# Antibody Fv Candidates Against a HicB Family Antitoxin

The target is the type II toxin-antitoxin system HicB family antitoxin from *Photobacterium kishitanii*; the chain used here may be one domain of it.

Target sequence: MKYLYPVAIELGDEKTAYGVCFPDLDGCFTAGDTYDEALINAPDAIDMYLEDLADNGKTPPIPTKIEAHINDPEYVVFLWSIIEIDVSPYMGGQ

Starting Fv, VH then VL: VH: QVQLVQSGAEVKKPGSSVKVSCKASGYAFLLQGINWVRQAPGQGLEWIGQIIPMYDTTNYNAKFQGRVTITVDKSTTTAYMELSSLRSEDTAVYFCAGSVGGVRTFGLGYWGQGTTVTVSS VL: DIQMTQSPSSLSASVGDRVTITCKASQDIYKRLAWYQQKPGKAPKFLIYYAYRLGWGVPDRFSGSGSGTDFTLTISSLQPEDFATYFCQQGDDYPFTFGQGTKLEIK

A model of the two together, with the target as the first chain:
């Protein structure tokens, strides 16, 4: 079973790294020194978050669509992507 | 590469205040935030608090009730920790630290060099 | 506050030894535990988060395990640079408390 989570990426520069957050995964974040590194790090962050939820008896949140967030003022300086995650391990049964 | 650079050592009298700075570079400052940890001579580590600028969130260890204020200057990616009403037991090295994980997978992956604060009469 | 208790408080070991340090939480913290190494006069160095995940650049002779209340840091073959004090820290609830430390000394 696979979910498609929207991911919001704050652009970095010479002074800051690229920050990564997830509208559907409250408190889940990671970062990278480049946009590509931030995207590469994103799946691992999601997996750790979902593992913690499963240990607490909770199932993966149902993803929202990027369209629900693209005009949100909180994300005005962010770029959007989608990360596919196999959520089968976190569902309590496969 | 992440760098956290702190202000220099301070010698203070009891009852005064100290404000320590921590400049971050190469760090997702708004999302990852800054934590403050102290270590008294020959003692263990004690978490003071954190600020997460993206959400304007501060969380303090209740032990420092009313004496600590953590703030940021987003334009310089600098965090500040001010500790007031200083006592001799506040003598310690104060560290700023940056997280590598989310709230649920918390870990302090990046550390400043430390700022020695000495409180003596 | 969640209390974190490390065992032992200190130990002596030789280069090449397998070393085990434990950390016990006063309540269930799931896997929300980190380990740090600290040498005298230096800032702590991040080793492990989420009980078992190695930080970037940490040698694979370091490993972590456990969940709930009982956690273990293991060094499989001790090196000269591993003589230090080790701290655990829980990340489950504020304040994010540390264990009291385990000092690893050369025998």
């Amino acid at each position: 079973m696979k979910y498609l989570y929207p991911v919001a990426i704050e652009l970095g520069d010479e002074k800051t790294a690229y920050g990564v957050c997830f509208p559907d995964l409250d408190g889940c974040f990671t970062a990278g020194d480049t946009y590509d590194e931030a995207l590469i790090n994103a799946p691992d962050a999601i997996d750790m978050y979902l593992e913690d939820l499963a240990d607490n008896g909770k199932t993966p949140p149902i993803p929202t669509k990027i369209e629900a967030h693209i005009n949100d003022p909180e994300y005005v300086v962010f770029l959007w992507s989608i990360i596919e995650i196999d959520v089968s391990p976190y569902m309590g049964g496969q | 590469q992440v760098q956290l650079v702190q202000s220099g050592a301070e010698v203070k009298k009891p009852g005064s205040s100290v404000k320590v700075s921590c400049k971050a570079s190469g760090y997702a400052f708004l999302l990852q935030g800054i934590n403050w940890v102290r270590q008294a001579p020959g003692q263990g580590l004690e978490w003071i608090g954190q600020i997460i600028p993206m959400y304007d969130t501060t969380n303090y260890n209740a032990k420092f009730q009313g004496r600590v204020t953590i703030t940021v200057d987003k334009s310089t990616t600098t965090a500040y920790m001010e500790l007031s009403s200083l006592r001799s037991e506040d003598t310690a090295v104060y560290f700023c630290a940056g997280s590598v994980g989310g709230v649920r997978t918390f870990g302090l992956g990046y550390w400043g060099q430390g700022t020695t604060v000495t409180v003596s009469s | 506050d969640i209390q974190m208790t490390q065992s032992p408080s200190s130990l002596s070991a030789s280069v090449g030894d397998r070393v085990t340090i434990t950390c016990k939480a006063s309540q269930d913290i799931y896997k929300r535990l980190a380990w740090y190494q600290q040498k005298p006069g230096k800032a702590p160095k991040f080793l492990i988060y989420y009980a078992y995940r190695l930080g970037w650049g940490v040698p694979d002779r370091f490993s972590g395990s456990g969940s709930g209340t009982d956690f273990t840091l293991t060094i499989s073959s001790l090196q000269p640079e591993d003589f230090a004090t080790y701290f655990c820290q829980q990340g489950d609830d504020y304040p994010f408390t540390f264990g009291q430390g385990t000092k690893l000394e050369i025998k």

All structures and binding outcomes below are computed, and none has been measured. Residues are numbered sequentially along each chain.

## 1. VH A28V with L30H

This candidate combines two substitutions in CDR-H1, A to V at position 28 and L to H at position 30. Against the target, the double mutant is predicted to perform worse than the parent sequence, which here is the starting Fv. In the parent, A28 lightly touches target residues A17, Y18, G19 and A31, while L30 only grazes target E10. The model places neither new side chain reliably, so the contacts do not explain the loss, nor can it be assigned to one substitution. The parent sequence is unchanged.

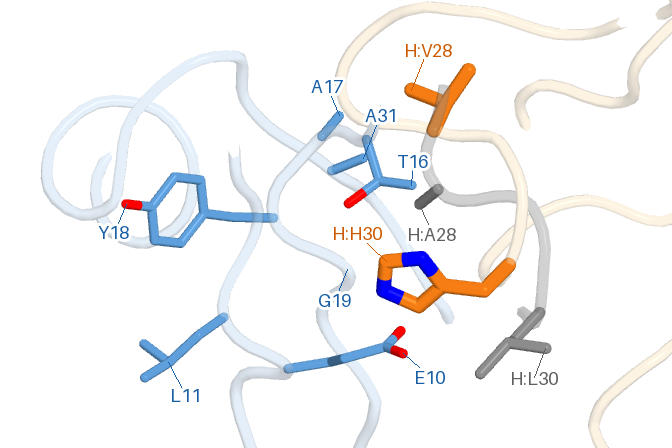
VH A to V at position 28 and L to H at position 30, laid onto the earlier pose, with the old side chains in gray, the new ones in orange and target residues including E10, A17 and G19 in blue. Here and below, any dashes link polar atoms that lie close in one sampled model; the text counts only contacts that most of the models share.

## 2. VL Y52Q

The substitution is Y to Q at position 52, in CDR-L2. With Q52, the binder is predicted to bind the target less tightly than the parent sequence does. Y52 packs against target E51, a helix residue, and hydrogen-bonds to it. Q52 has no dependable modelled position. Glutamine is polar enough to hydrogen-bond but has no aromatic ring, so the lost ring surface is a plausible cause. Y52 stays.

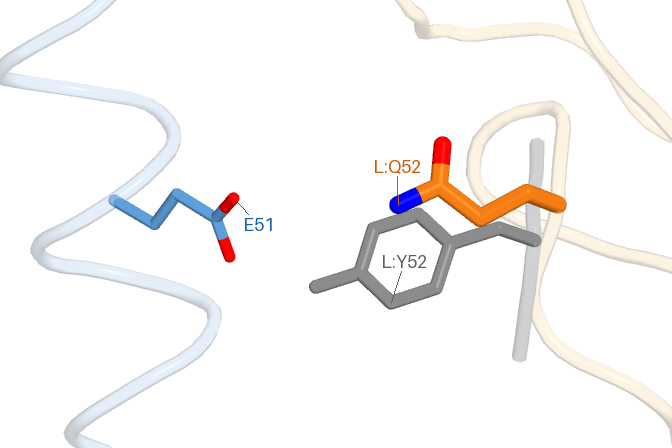
VL Y to Q at position 52, beside target E51.

## 3. VH Y27L with VL R32E

One substitution falls in each chain: Y to L at position 27 of CDR-H1, and R to E at position 32 of CDR-L1. One would expect this variant, compared with the parent sequence, to bind the target much more weakly. VH Y27 makes a backbone-to-backbone hydrogen bond with target A17, and VL R32 forms a salt bridge with target D52. Neither replacement can be placed with confidence. Position 32 faces an acidic stretch of helix, so giving up a positive charge for a negative one probably hurts, although the pair leaves the share of Y27L unknown. Neither change is kept.

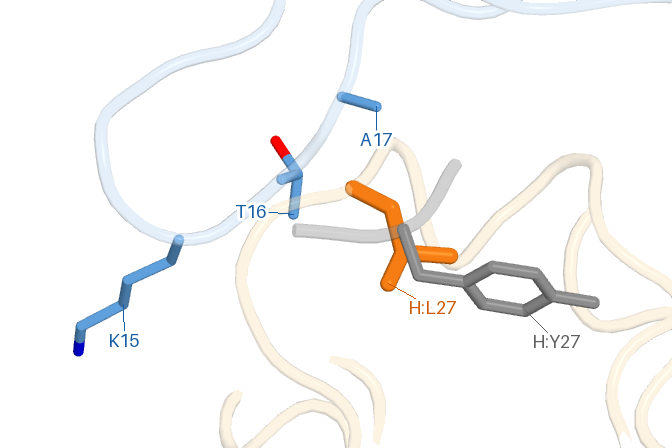
VH Y to L at position 27, laid onto the earlier pose, near target K15, T16 and A17.

## 4. VH S99Q with VL R53F

Here S becomes Q at position 99 of CDR-H3, and R becomes F at position 53 of CDR-L2. Computational scoring of the pair against the target places it far below the parent sequence. VH S99 makes only slight contact with target F29. VL R53 does more: it forms salt bridges with target D44 and E51 and packs on target M48. Neither new side chain has a trustworthy pose. Phenylalanine could suit the methionine but cannot answer the two acids, which may account for part of the drop. The parent keeps S99 and R53.

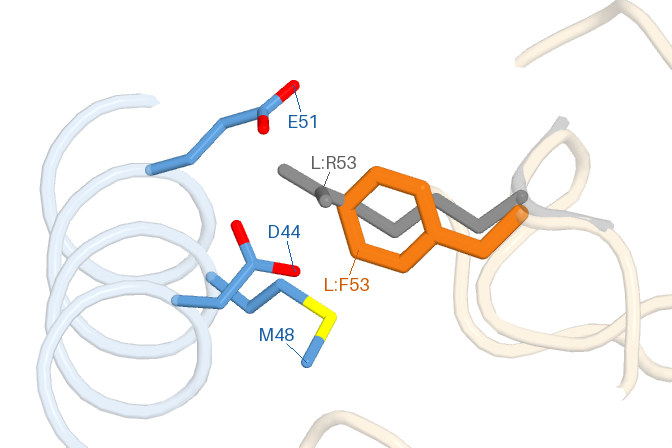
VL R to F at position 53, laid onto the earlier pose, near target D44, M48 and E51.

## 5. VH L30R

This single substitution changes L to R at position 30 in CDR-H1. Against the target, the R30 form is predicted to perform better than the parent sequence. The old leucine barely meets target E10, a strand residue. The arginine packs against E10 and forms a salt bridge with it. Pairing a positive side chain with an acid that leucine cannot engage is the likely reason. R30 is carried forward into a new parent sequence.

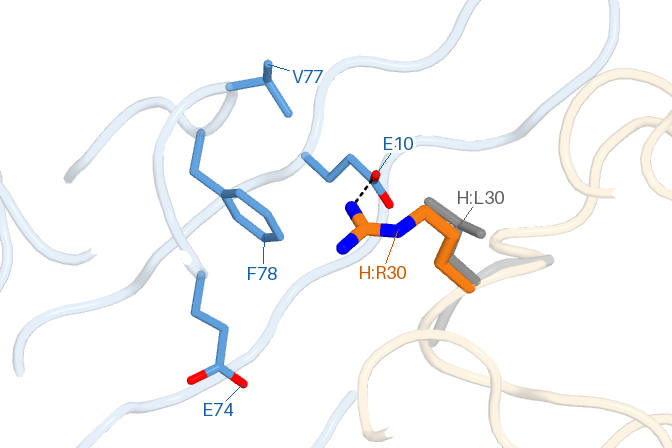
VH L to R at position 30, near target E10, E74, V77 and F78.

## 6. VH L31T

The next position along CDR-H1 changes from L to T at position 31. With T31, the binder is predicted to bind the target less tightly than the parent sequence does. L31 packs on target G19, V20 and C21, along a strand. T31 is left with only light touches on target E10, G19, V20, F29 and F78. Threonine is smaller and more polar than leucine, so it probably buries less hydrophobic surface here. L31 remains in the parent.

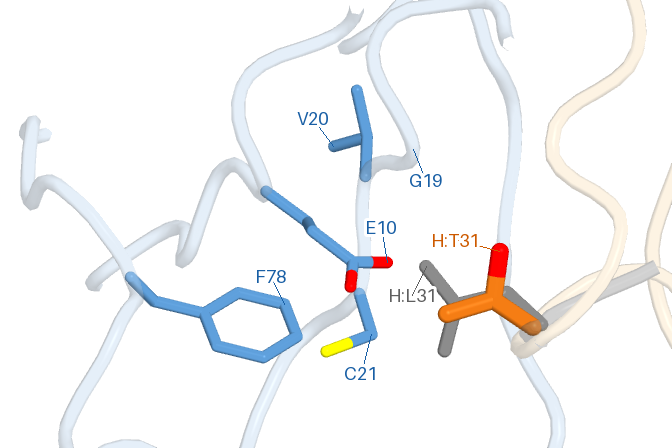
VH L to T at position 31, near target G19, V20, C21 and F78.

## 7. VH V100Y with VL R32Y

This candidate pairs V to Y at position 100 of CDR-H3 with R to Y at position 32 of CDR-L1. One would expect it, compared with the parent sequence, to bind the target much more weakly. VH V100 makes slight contact with target F29, and VL R32 holds its salt bridge to target D52. The model settles on no clear position for either tyrosine. Tyrosine can hydrogen-bond but is neutral, so losing the charge opposite D52 is a reasonable suspect, with the effect of V100Y unresolved. The parent is unchanged.

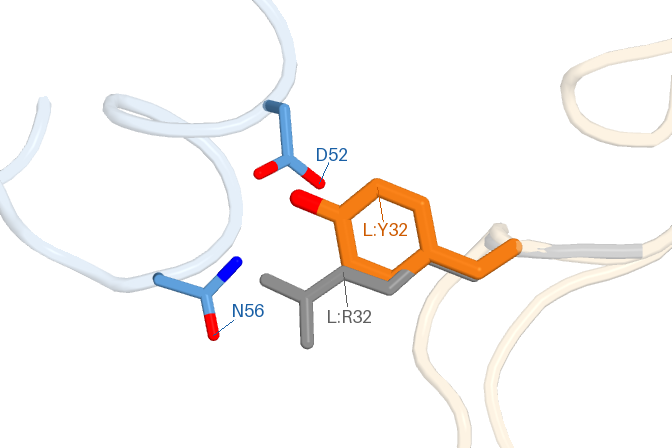
VL R to Y at position 32, laid onto the earlier pose, near target D52 and N56.

## 8. VH L31F with VL Y52N

Two positions seen before receive new residues: L to F at position 31 of VH, and Y to N at position 52 of VL. Computational scoring against the target places the pair far below the parent sequence. L31 packs on target G19, V20 and C21, and Y52 both packs on and hydrogen-bonds to target E51. Neither F31 nor N52 is placed confidently. Asparagine, like glutamine, lacks the aromatic ring, which may contribute; whether the larger F31 also does harm cannot be told from the pair. Both original residues stay.

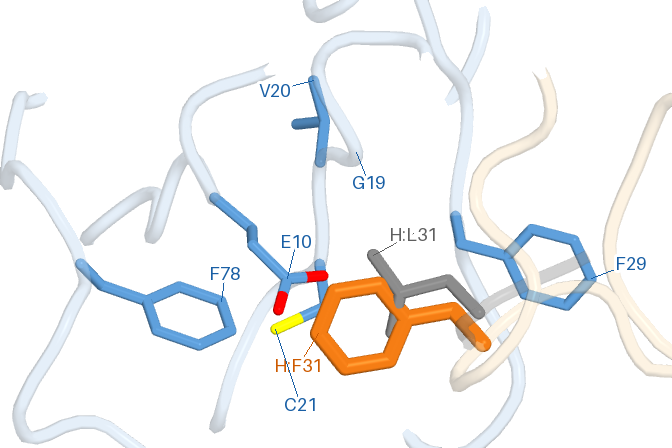
VH L to F at position 31, near target G19, V20, C21, F29 and F78.

## 9. VH G26Q with Q32Y

Both substitutions lie in CDR-H1: G to Q at position 26 and Q to Y at position 32. Against the target, the double mutant is predicted to perform far worse than the parent sequence. Yet Q26 keeps the backbone-to-backbone hydrogen bond with target K15, and its side chain adds one to the backbone of target E14. Y32 still packs on target F29 and now reaches T30 and A31. What disappears is the backbone hydrogen bond between VH Y27 and target A17. That loss may matter, but the contacts alone do not account for so large a drop. The parent keeps G26 and Q32.

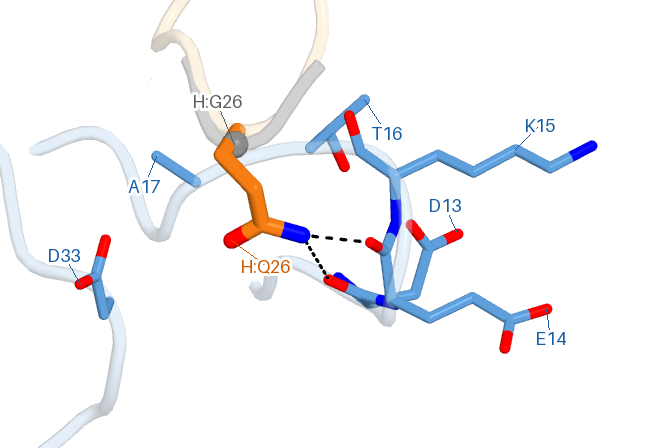
VH G to Q at position 26, near target E14, K15 and A17.

## 10. VH A28S with R30G

This candidate changes A to S at position 28 and R to G at position 30, again in CDR-H1. With both in place, the binder is predicted to bind the target far less tightly than the parent sequence does. A28 has light contact with target A17, Y18, G19 and A31, while R30 packs on and salt-bridges target E10. Neither replacement has a reliable pose. Glycine has no side chain to offer E10, a likely part of the cost, though A28S cannot be judged separately. R30 and A28 are retained.

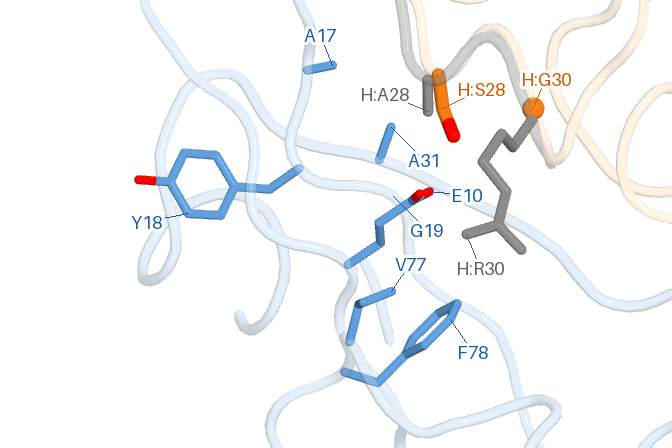
VH A to S at position 28 and R to G at position 30, near target E10, A17, G19 and F78.

## 11. VH L31V with V100P

Here L becomes V at position 31 of CDR-H1, and V becomes P at position 100 of CDR-H3. One would expect this variant, compared with the parent sequence, to bind the target much more tightly. V31 still packs on target G19, but exchanges V20 and C21 for F29 and F78. P100 touches target F29 and T30 only lightly. Elsewhere, VH F106 now packs on target M48, VL K31 packs on D55 and VL Y50 hydrogen-bonds to D52, while VH V103 loses its backbone hydrogen bond with G27. Valine plausibly suits this site by staying hydrophobic while being smaller than leucine, but the gain belongs to the pair. Both substitutions enter the new parent sequence.

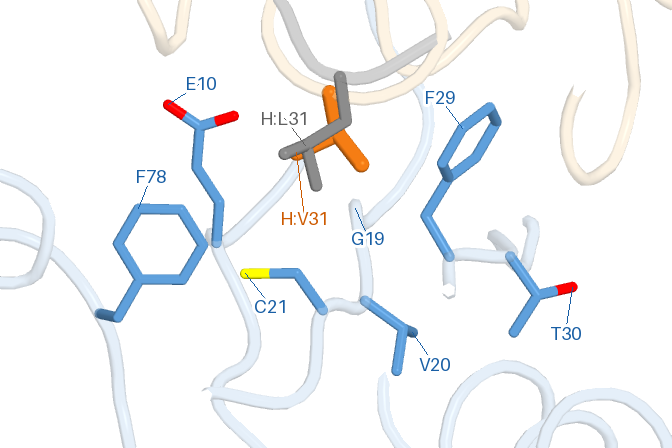
VH L to V at position 31, near target G19, F29 and F78.

## 12. VH Y55G with F106Y

The substitutions are Y to G at position 55 of CDR-H2 and F to Y at position 106 of CDR-H3. Computational scoring against the target places the pair above the parent sequence. Y55 packs on target E74; G55 instead makes a hydrogen bond to E74 through its own backbone. Y106 keeps the packing of F106 on target M48, and VH V31 regains contact with C21. Tyrosine retains the aromatic ring, which probably explains why the M48 contact survives. The two contributions cannot be separated, and both changes are carried forward.

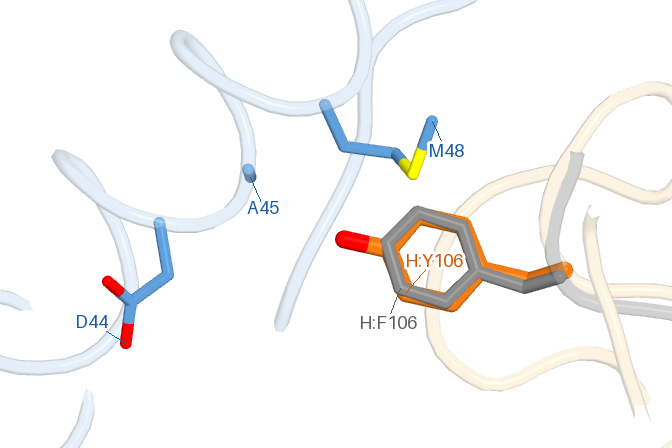
VH F to Y at position 106, near target D44, A45 and M48.

## 13. VH P53N

A single substitution in CDR-H2 changes P to N at position 53. Against the target, the N53 form is predicted to perform worse than the parent sequence. P53 itself only brushes target E74, and N53 makes no steady contact. The wider changes are more telling: V31 loses C21, M54 loses Y75 and G55 loses its backbone hydrogen bond to E74, while VL Y49 gains packing on M48. Proline is more rigid than asparagine, so it may help hold the loop in place. P53 stays.

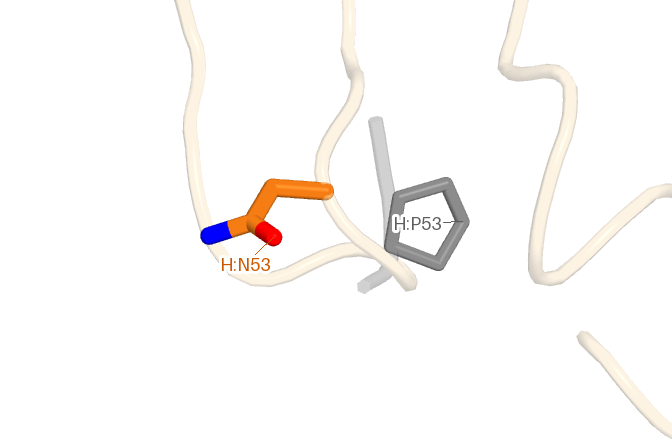
VH P to N at position 53, with the old binder laid onto the new pose; no target residue is close enough to be drawn.

## 14. VH R30Y with P100S

Two earlier substitutions are revisited, with R to Y at position 30 and P to S at position 100. With this pair, the binder is predicted to bind the target far less tightly than the parent sequence does. R30 packs on target E10, V77 and F78 and salt-bridges E10. Y30 still packs on E10 and F78, but without the salt bridge. S100, like P100, makes only light contact with F29 and T30. Some contacts appear elsewhere, including a salt bridge from VL K31 to target E51, while V31 loses F29 and M54 loses F78. Losing the positive charge at position 30 is a likely contributor, not a proven sole cause. The parent keeps R30 and P100.

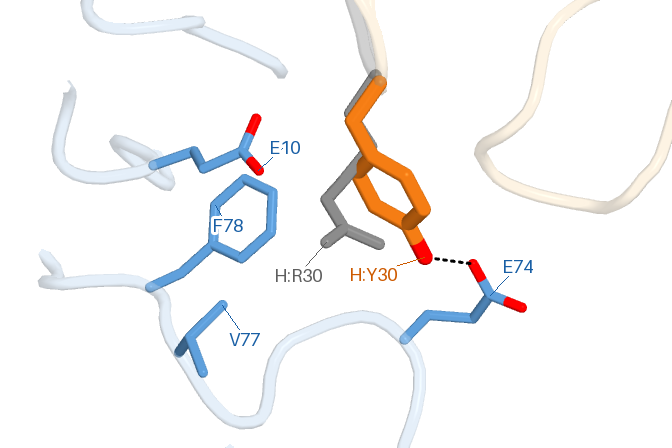
VH R to Y at position 30, near target E10, E74, V77 and F78.

## 15. VH V31D

The substitution is V to D at position 31 of CDR-H1. One would expect the D31 variant, compared with the parent sequence, to bind the target much more weakly. V31 packs on target G19, C21, F29 and F78. D31 has no dependable pose. A charged side chain is poorly matched to these largely nonpolar surroundings, which probably explains the fall. V31 is retained.

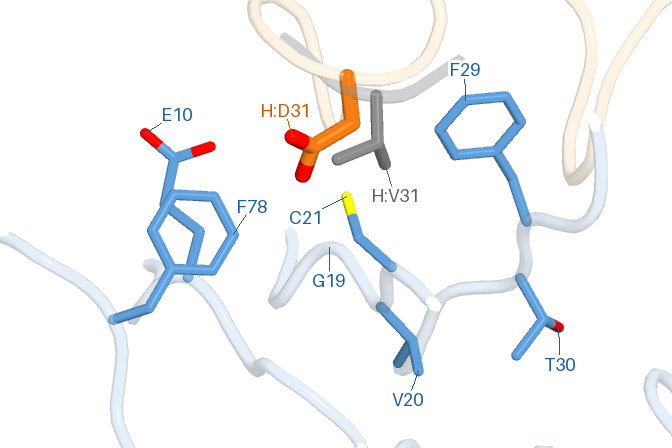
VH V to D at position 31, near target G19, C21, F29 and F78.

## The best candidate

The best design overall is the parent left after candidate 15. It carries five VH substitutions, L30R, L31V, Y55G, V100P and F106Y, and an unchanged VL. It is predicted to bind far better than the starting Fv.

Final Fv, VH then VL: VH: QVQLVQSGAEVKKPGSSVKVSCKASGYAFRVQGINWVRQAPGQGLEWIGQIIPMGDTTNYNAKFQGRVTITVDKSTTTAYMELSSLRSEDTAVYFCAGSPGGVRTYGLGYWGQGTTVTVSS VL: DIQMTQSPSSLSASVGDRVTITCKASQDIYKRLAWYQQKPGKAPKFLIYYAYRLGWGVPDRFSGSGSGTDFTLTISSLQPEDFATYFCQQGDDYPFTFGQGTKLEIK

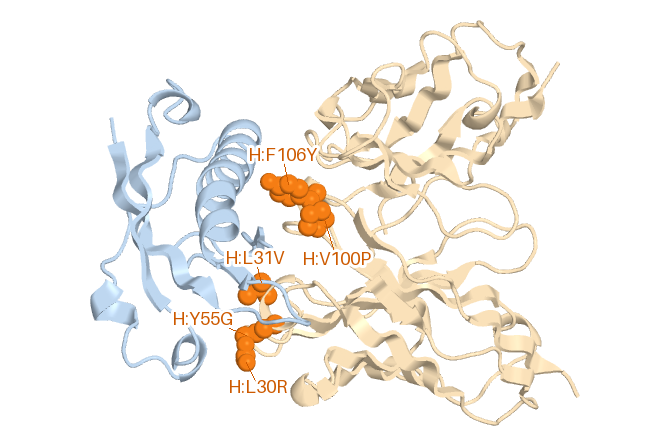
The whole final complex, with the target in pale blue, the binder in pale orange and the side chains that differ from the start as orange spheres.

## What this target wants from a binder

The predictions favor a binder that matches two kinds of surface. At VH position 30, they favor a positive side chain facing target E10: arginine alone improves on leucine, while glycine and tyrosine fall far behind, though each was tested with a second change. At VH position 31, they favor a compact hydrophobic residue against G19, C21, F29 and F78. Threonine and aspartate each lose on their own; phenylalanine loses only in a pair, and valine's gain came together with V100P.

On the VL side, the acidic helix residues D44, E51, D52 and D55 call for basic and hydrogen-bonding partners. The predictions favor keeping R32 and R53, although every change there was paired with another. They favor tyrosine at position 52 more firmly, because Y52Q loses alone. K31 and Y50 also contact this patch but were never varied.

Around these sites, P53 is worth keeping, and an aromatic residue at VH position 106 suits M48. G55 is favored only as part of a pair with F106Y. Changes at G26, Y27 and A28 all accompanied losses, but none was tested alone, so caution there is sensible rather than established. Above all, the predictions advise against removing positive charge opposite the target's acids, or placing polar or charged groups in the nonpolar site around VH position 31.